Client: The target is the bacterial hydrogen peroxide-inducible genes activator: MTTLNLGNLATFRLVVQRGSFSAAADALGISQPAVSLQVRQLEQFLQTRLLERTGRGIKATAAGMALLAHSGRSIGR

My starting nanobody is: QVQLVESGGGLVQAGDSLRLSCAASGRISSRSLMGWFRQALGKEREFVAVISWSGGRTYYTDSVKGRFTISRDNAKNTVYLQMNSLKPEDTAVYYCARLDIRRLSGSTEVVLSLYWGQGTQVTVSS

Modelled complex:
Amino acid sequence: MTTLNLGNLATFRLVVQRGSFSAAADALGISQPAVSLQVRQLEQFLQTRLLERTGRGIKATAAGMALLAHSGRSIGR
Amino acid sequence: QVQLVESGGGLVQAGDSLRLSCAASGRISSRSLMGWFRQALGKEREFVAVISWSGGRTYYTDSVKGRFTISRDNAKNTVYLQMNSLKPEDTAVYYCARLDIRRLSGSTEVVLSLYWGQGTQVTVSS
């Protein structure tokens, strides 16, 4: 059993929403390396990639989409 | 104490089917994701499939879409992975995983709890 208690999920969601690490960093008021680290820590915790590069940007992987869909519903409750 | 026990692994030939089961020792929360990862010899553990416990929505890695089906039985606290048209590339130890997500007070902060089973070997020959 492993537990992670950080805002990394919110950062990941914003990267997906904005389509880039830099845009998410601007929105959060932190550096792009800090955004990248927070997403990397979440990926390491879950032992899977949550983002993939496309020809024009960044999108969620299947695991990333599952996490976003489920966490939105679970967190909202 | 969450415990996950996988079963159903074995040695099969390419093209065969196999069904894995993962029984959870306690009640699975409606806020849980249940799923399967696999780890081939010399490789990192990789995501295979996940199901949301309450809504039953499913997600799959690209290499298994159309061949693998994840499902659940709420009454038995059990998740299944039906693996059809097996290929030698599917050879791996398959791990059941449970992810619980709980929000801390009205913030963007959450507690993620990740639990693993011990794994079951699937070997696909020729």

Where does it sit?

Consultant: Every structure and outcome here is predicted; none is measured. Numbering runs sequentially along each chain, not by an antibody scheme. The binder's CDR3 pairs with a target strand, Leu112 and Leu114 forming backbone hydrogen bonds to target Leu4 and Thr2 while both rest on Phe45. Binder Phe47 and Tyr59 cover the target helix spanning Ala62 to Ala66, binder Phe37 and Trp116 meet target Gln47, and CDR1 reaches target His70.

Client: Trial 1 is S30I with T108H. If built, would it beat the starting design, our running best?

Consultant: Probably not; they are predicted to be even. Binder position 30, in CDR1, only grazes target His70 as serine or isoleucine, and 108, in CDR3, has no steady contact either way. Binder Tyr59 adds target Ala62, to no evident benefit. Neither replacement is kept.

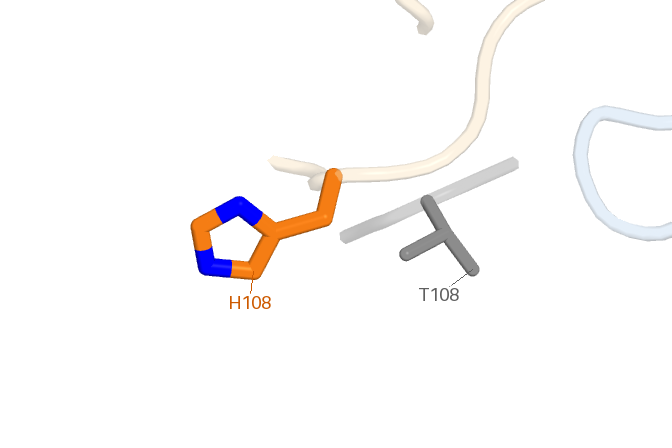
T108H, with no target residue near enough to draw; close-ups show old side chains gray, new ones orange and target residues blue. These views use one predicted model apiece and draw its polar contacts as dashes; the discussion ignores those that don't recur across predictions.

Client: Is it correct that trial 2, S52Q with L99R, outperforms the running best?

Consultant: No, it is predicted to underperform badly, with no reliable pose. Binder Ser52, in CDR2, only brushes target His70, but Leu99, in CDR3, lies against target Leu46. A charge on that greasy patch is plausibly costly, though the larger glutamine may contribute.

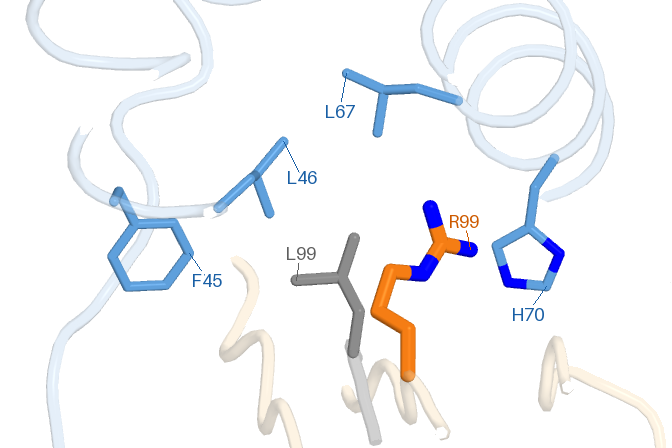
L99R with target Phe45, Leu46, Leu67 and His70.

Client: Is the binder worse after trial 3, R31T with L114Y?

Consultant: Yes, its predicted binding is worse. Binder Thr31 keeps arginine's backbone bond to target His70 and adds Ser74. Tyr114 stays on target Phe45 and reaches Leu46, but loses the backbone bond to Thr2. Binder residues 108 to 110 gain contacts along the strand while Tyr115 and Trp116 lose theirs, suggesting that the bulkier ring displaces CDR3.

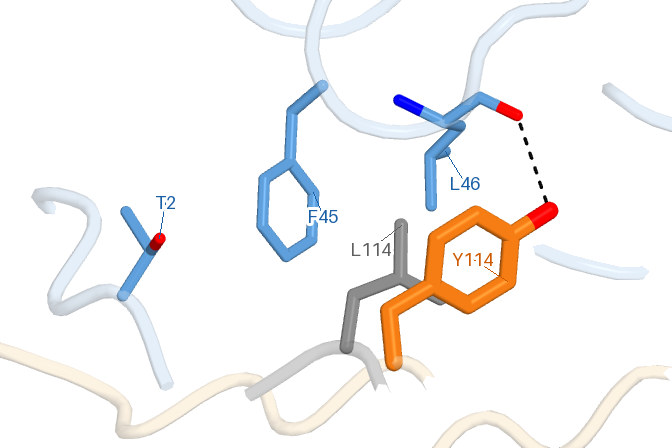
L114Y with target Thr2, Phe45 and Leu46.

Client: Does trial 4, S32W with V110E, render the binder less effective?

Consultant: No, more effective in the prediction, and it becomes the running best. Binder Ser32 only skims target His70; Trp32 makes a backbone bond to it, as Arg31 loses its own. Position 110 leaves target Ile75 to lie against Leu6 and pair with its backbone, and binder Leu112 also reaches Leu6. Longer strand pairing may help, but neither replacement earns the credit alone.

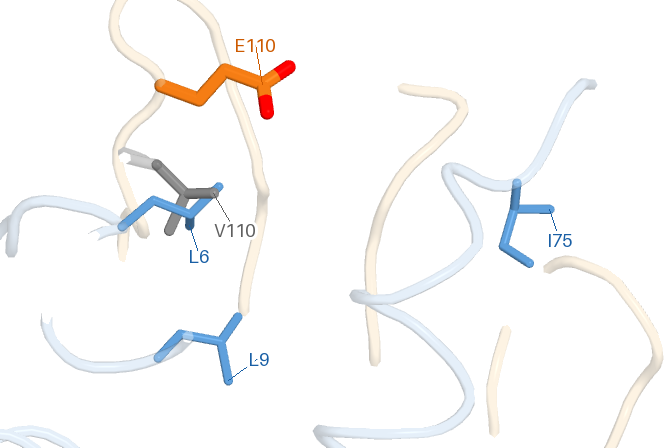
V110E with target Leu6, Leu9 and Ile75.

Client: Should I expect trial 5, Y59Q with S113P, to leave binding intact or change it?

Consultant: Expect a large change for the worse, with no convincing pose. Binder Tyr59, in CDR2, covers target Ala62, Met65 and Ala66, a nonpolar surface that glutamine would cover poorly. Binder Ser113 touches target Met1 and sits between two strand-pairing leucines, where proline could distort the backbone. Either could be responsible.

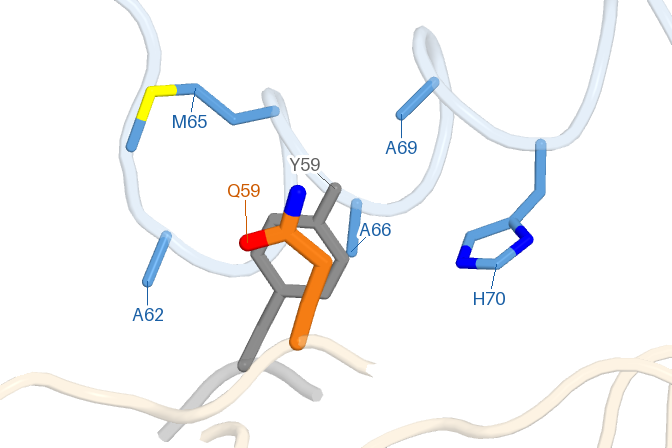
Y59Q with target Ala62, Met65 and Ala66.

Client: Trial 6 combines R31G, L33N, S54Y and L114Y. Would it beat the running best?

Consultant: Probably not; it is predicted to fall far short, and no dependable pose emerges. Binder Arg31 and Ser54 have only marginal contacts to lose. Leu33, however, leans on target His70 and Leu114 on Phe45, so disturbing those two hydrophobic contacts is the likelier cause.

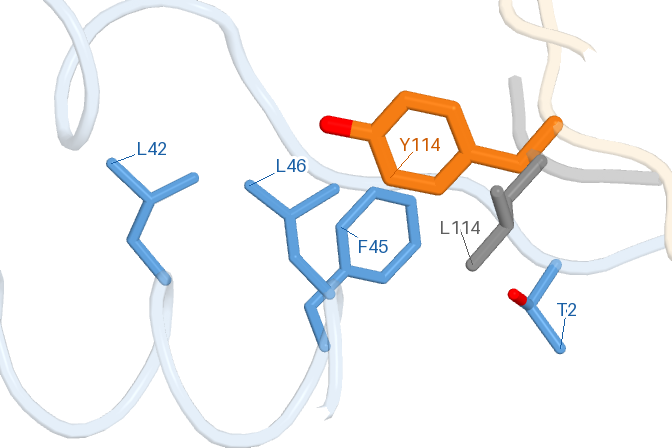
L114Y, laid onto the earlier pose, with target Thr2, Leu42, Phe45 and Leu46.

Client: Am I right that trial 7, W53D with Y59N, outperforms the running best?

Consultant: No, it underperforms by a wide predicted margin. Binder Trp53 has no steady contact, and aspartate merely grazes target His70. Asn59 retains target Ala62 and Ala66, even hydrogen-bonding to Ala62's backbone, but loses Met65. I infer that a polar bond cannot replace the ring's broad coverage, although losing Trp53 might also unsettle CDR2.

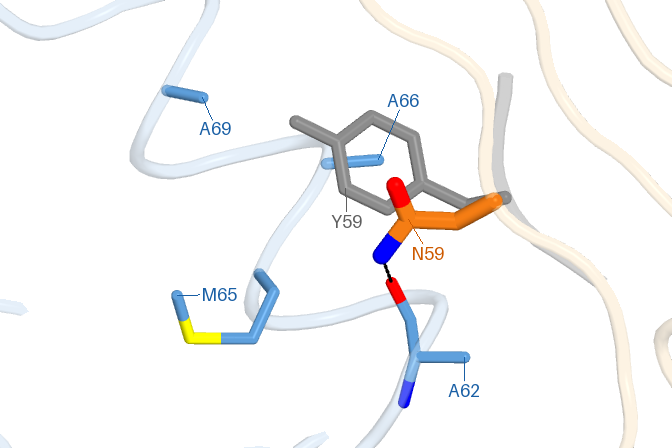
Y59N with target Ala62, Met65 and Ala66.

Client: Is binding worse after trial 8, with S52F, S54T, L99I and Y115W?

Consultant: Yes, modelled binding is worse. Binder Phe52 spreads from target His70 onto Ala66 and Ala69, but Trp32 loses its bond to His70, and Ile99 gives up target Leu46. Thr54 has no steady contact, and Trp115 meets target Met1 as tyrosine does. The added coverage apparently fails to repay those losses.

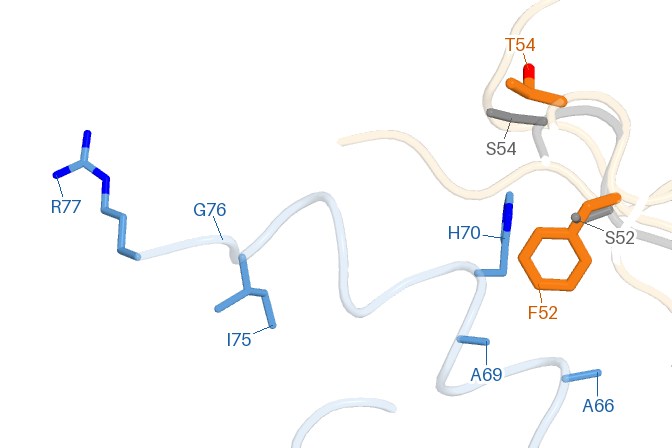
S52F and S54T with target Ala66, Ala69, His70 and Arg77.

Client: Does trial 9, R31L with E110I, make the binder less effective?

Consultant: Yes, far less effective in the prediction. Binder position 31 stays peripheral, and Ile110 keeps glutamate's packing and backbone bond with target Leu6. Binder Leu112 loses Leu6 while Ile101 gains target His70. These small changes don't explain so large a drop.

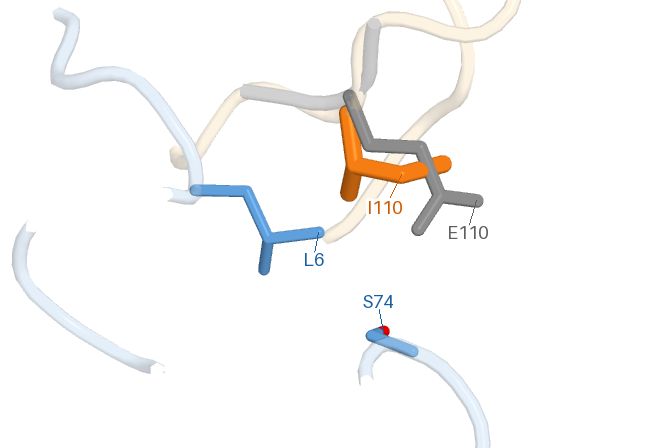
E110I with target Leu6 and Ser74.

Client: Would trial 10, L112N with L114P, preserve binding or change it?

Consultant: It is expected to change it greatly, for the worse. Both binder positions lose their backbone bonds to the target strand and their packing on Phe45, and the pose shifts. Asn112 is left with glancing contacts, and Pro114 rests on target Leu46. Asparagine is polar and proline lacks a backbone NH, so this likely undermines packing and pairing together.

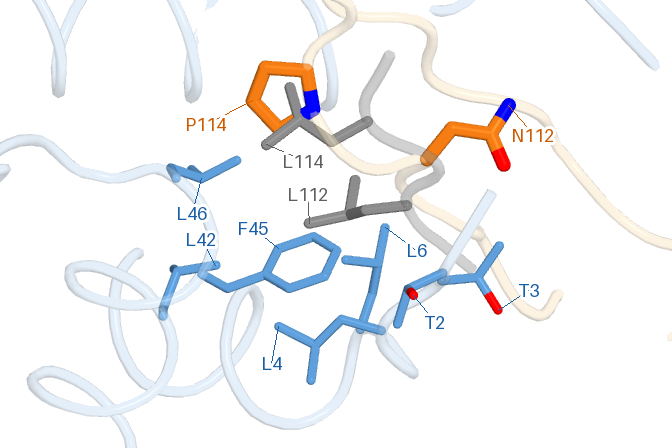
L112N and L114P with target Thr2, Leu4, Phe45 and Leu46.

Client: If trial 11, S30K with R102H, were built, would it beat the running best?

Consultant: Probably not; the prediction has them level. Binder Ser30 brushes target Ile75, and Arg102 brushes target Met1 and Thr3. Neither replacement makes a steady contact, so these fringe contacts seem dispensable. The running best stays.

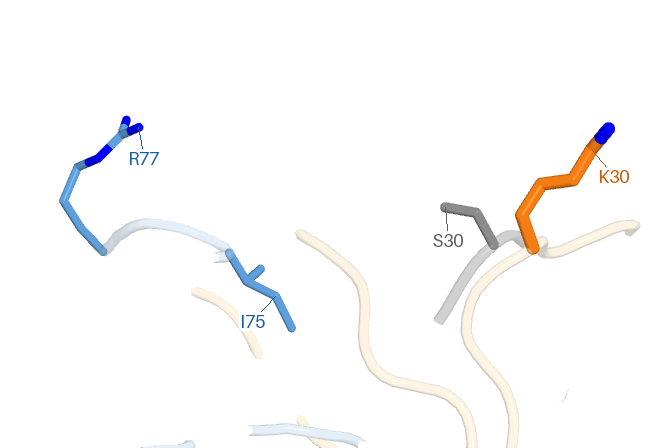
S30K with target Ile75 and Arg77.

Client: Is it correct that trial 12, S52T with S107T, outperforms the running best?

Consultant: Correct, as predicted binding goes, and both replacements carry forward. Binder Ser52 rests on target His70, whereas threonine only lightly touches His70 and Ala66. Position 107 has no steady contact before or after, and binder Ile101 loses target Ser71. The contacts don't account for the gain.

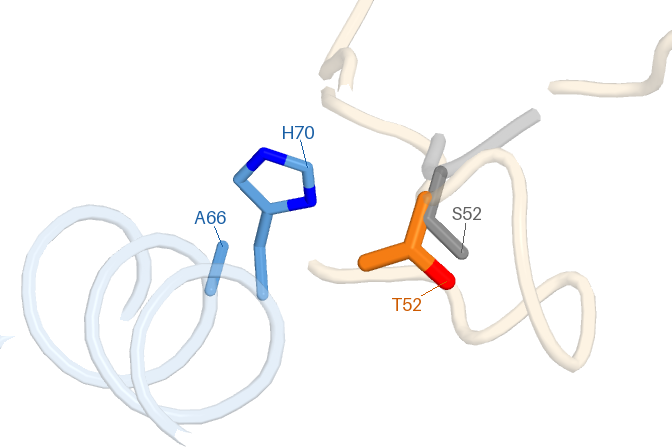
S52T with target Ala66 and His70.

Client: Is the binder worse after trial 13, W32S with E110V?

Consultant: Yes, it is predicted to bind worse. This restores two starting residues. Binder Ser32 loses tryptophan's backbone bond to target His70. Val110 pairs with target Leu6's backbone, so that bond needs no glutamate, but it packs on Leu9 instead of Leu6. Binder Ile101 and Leu112 also lose Leu6. The result supports Trp32 and Glu110 as a pair without separating them.

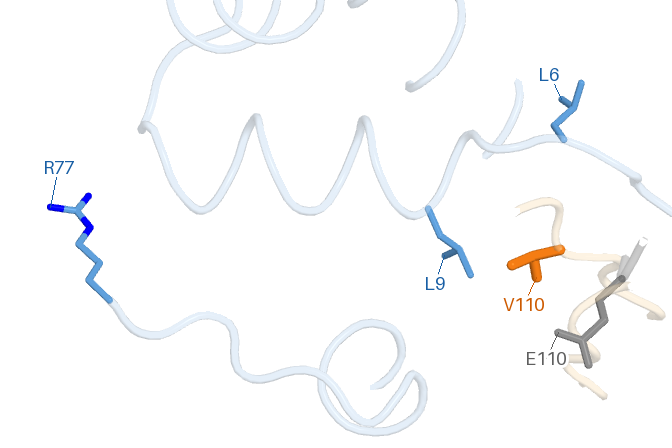
E110V with target Leu6, Leu9 and Arg77.

Client: Does trial 14, R57L with L114N, render the binder less effective?

Consultant: Yes, much less, according to the prediction. Binder position 57 only skims target Ala69 either way. Asn114 keeps the bond to target Thr2 and the contact with Phe45, adding a hydrogen bond to Phe45's backbone. Yet the pose shifts, and binder Ile101 loses target Leu6. A polar amide probably suits this hydrophobic spot poorly, though R57L may share the blame.

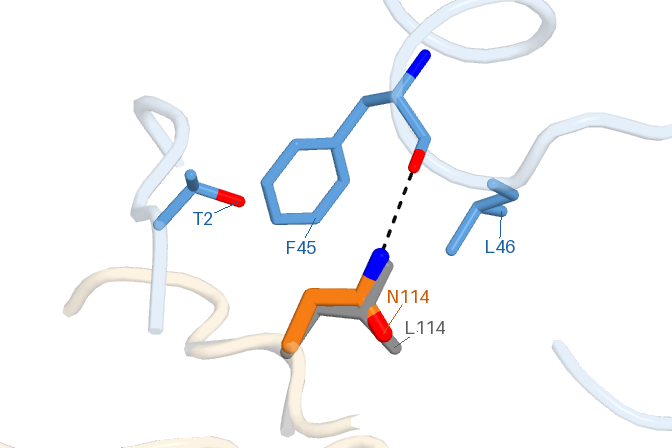
L114N with target Thr2, Phe45 and Leu46.

Client: Should I expect trial 15, with S54Y, Y59V, L99M and V111L, to leave binding intact or change it?

Consultant: Expect it to change sharply for the worse, with no trustworthy pose. Binder Ser54 and Val111 have little contact to lose, while Tyr59 covers the target helix and Leu99 meets target Leu46. Valine and methionine are nonpolar too, so size and shape may matter, but four replacements obscure the cause.

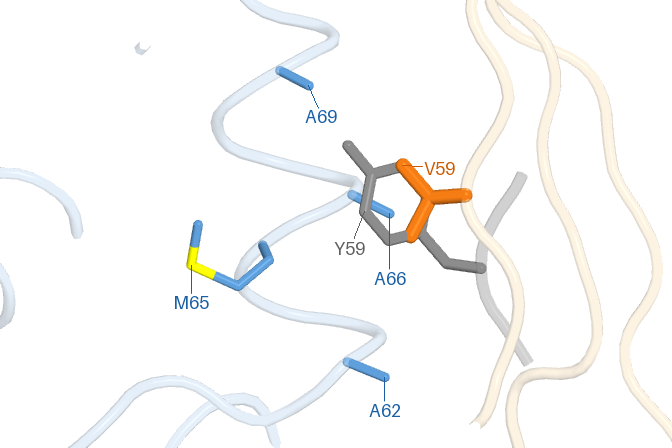
Y59V with target Ala62, Met65 and Ala66.

Client: Trial 16 combines R31I, S54R, G55S and R102L. Would it beat the running best?

Consultant: Most likely, yes; it is predicted to bind better, and all four are kept. Binder positions 31 and 102 give up faint contacts with target His70 and Met1, respectively. Ser55, like glycine, has no steady contact, and Arg54 newly brushes target Ser71 and Gly72. Such slight differences leave the gain unexplained.

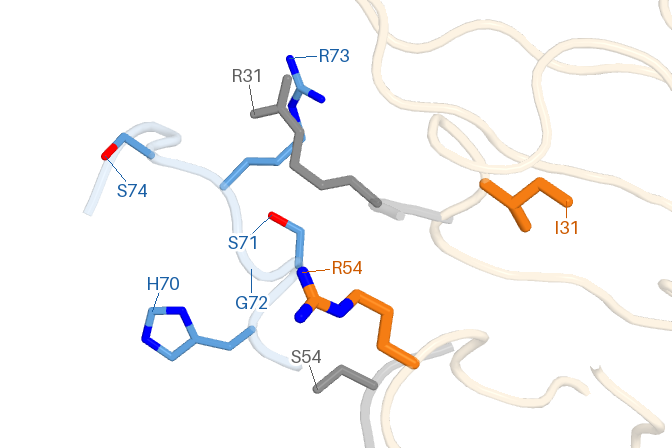
S54R and R31I with target His70, Ser71 and Gly72.

Client: Which design is best overall?

Consultant: That one, predicted to bind far better than the start. It carries R31I, S32W, S52T, S54R, G55S, R102L, S107T and V110E: QVQLVESGGGLVQAGDSLRLSCAASGRISSIWLMGWFRQALGKEREFVAVITWRSGRTYYTDSVKGRFTISRDNAKNTVYLQMNSLKPEDTAVYYCARLDILRLSGTTEEVLSLYWGQGTQVTVSS

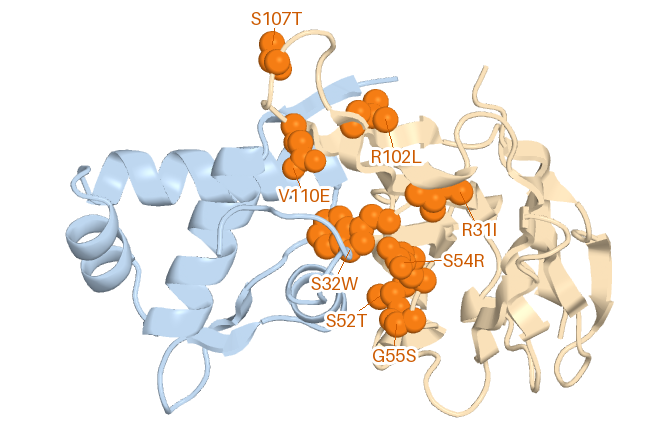
The whole final complex, target pale blue and binder pale orange, with side chains that differ from the start as orange spheres.

Client: What does this target want from a binder?

Consultant: The predictions favor a CDR3 that pairs with the target's strand and covers the hydrophobic surface beside it. Binder Leu112 and Leu114 bond to the backbone of target Leu4 and Thr2 and share Phe45, while Leu99 meets target Leu46. A broad aromatic, Tyr59, suits target Ala62, Met65 and Ala66. Framework Phe37, Phe47 and Trp116 add packing, though they go untested.

They also favor Trp32, which in the final model lies against target Leu9, Leu67 and Ser71, together with Glu110 on target Leu6. Position 52 fares best with a small side chain, while peripheral positions such as 30 and 108 appear tolerant.

They argue against proline in the pairing strand, polar or bulkier substitutes for the interface leucines, and anything smaller at 59. Because replacements always come in groups, those preferences are inferences. Extra hydrogen bonds alone are a poor guide: several variants gain one and still lose predicted binding.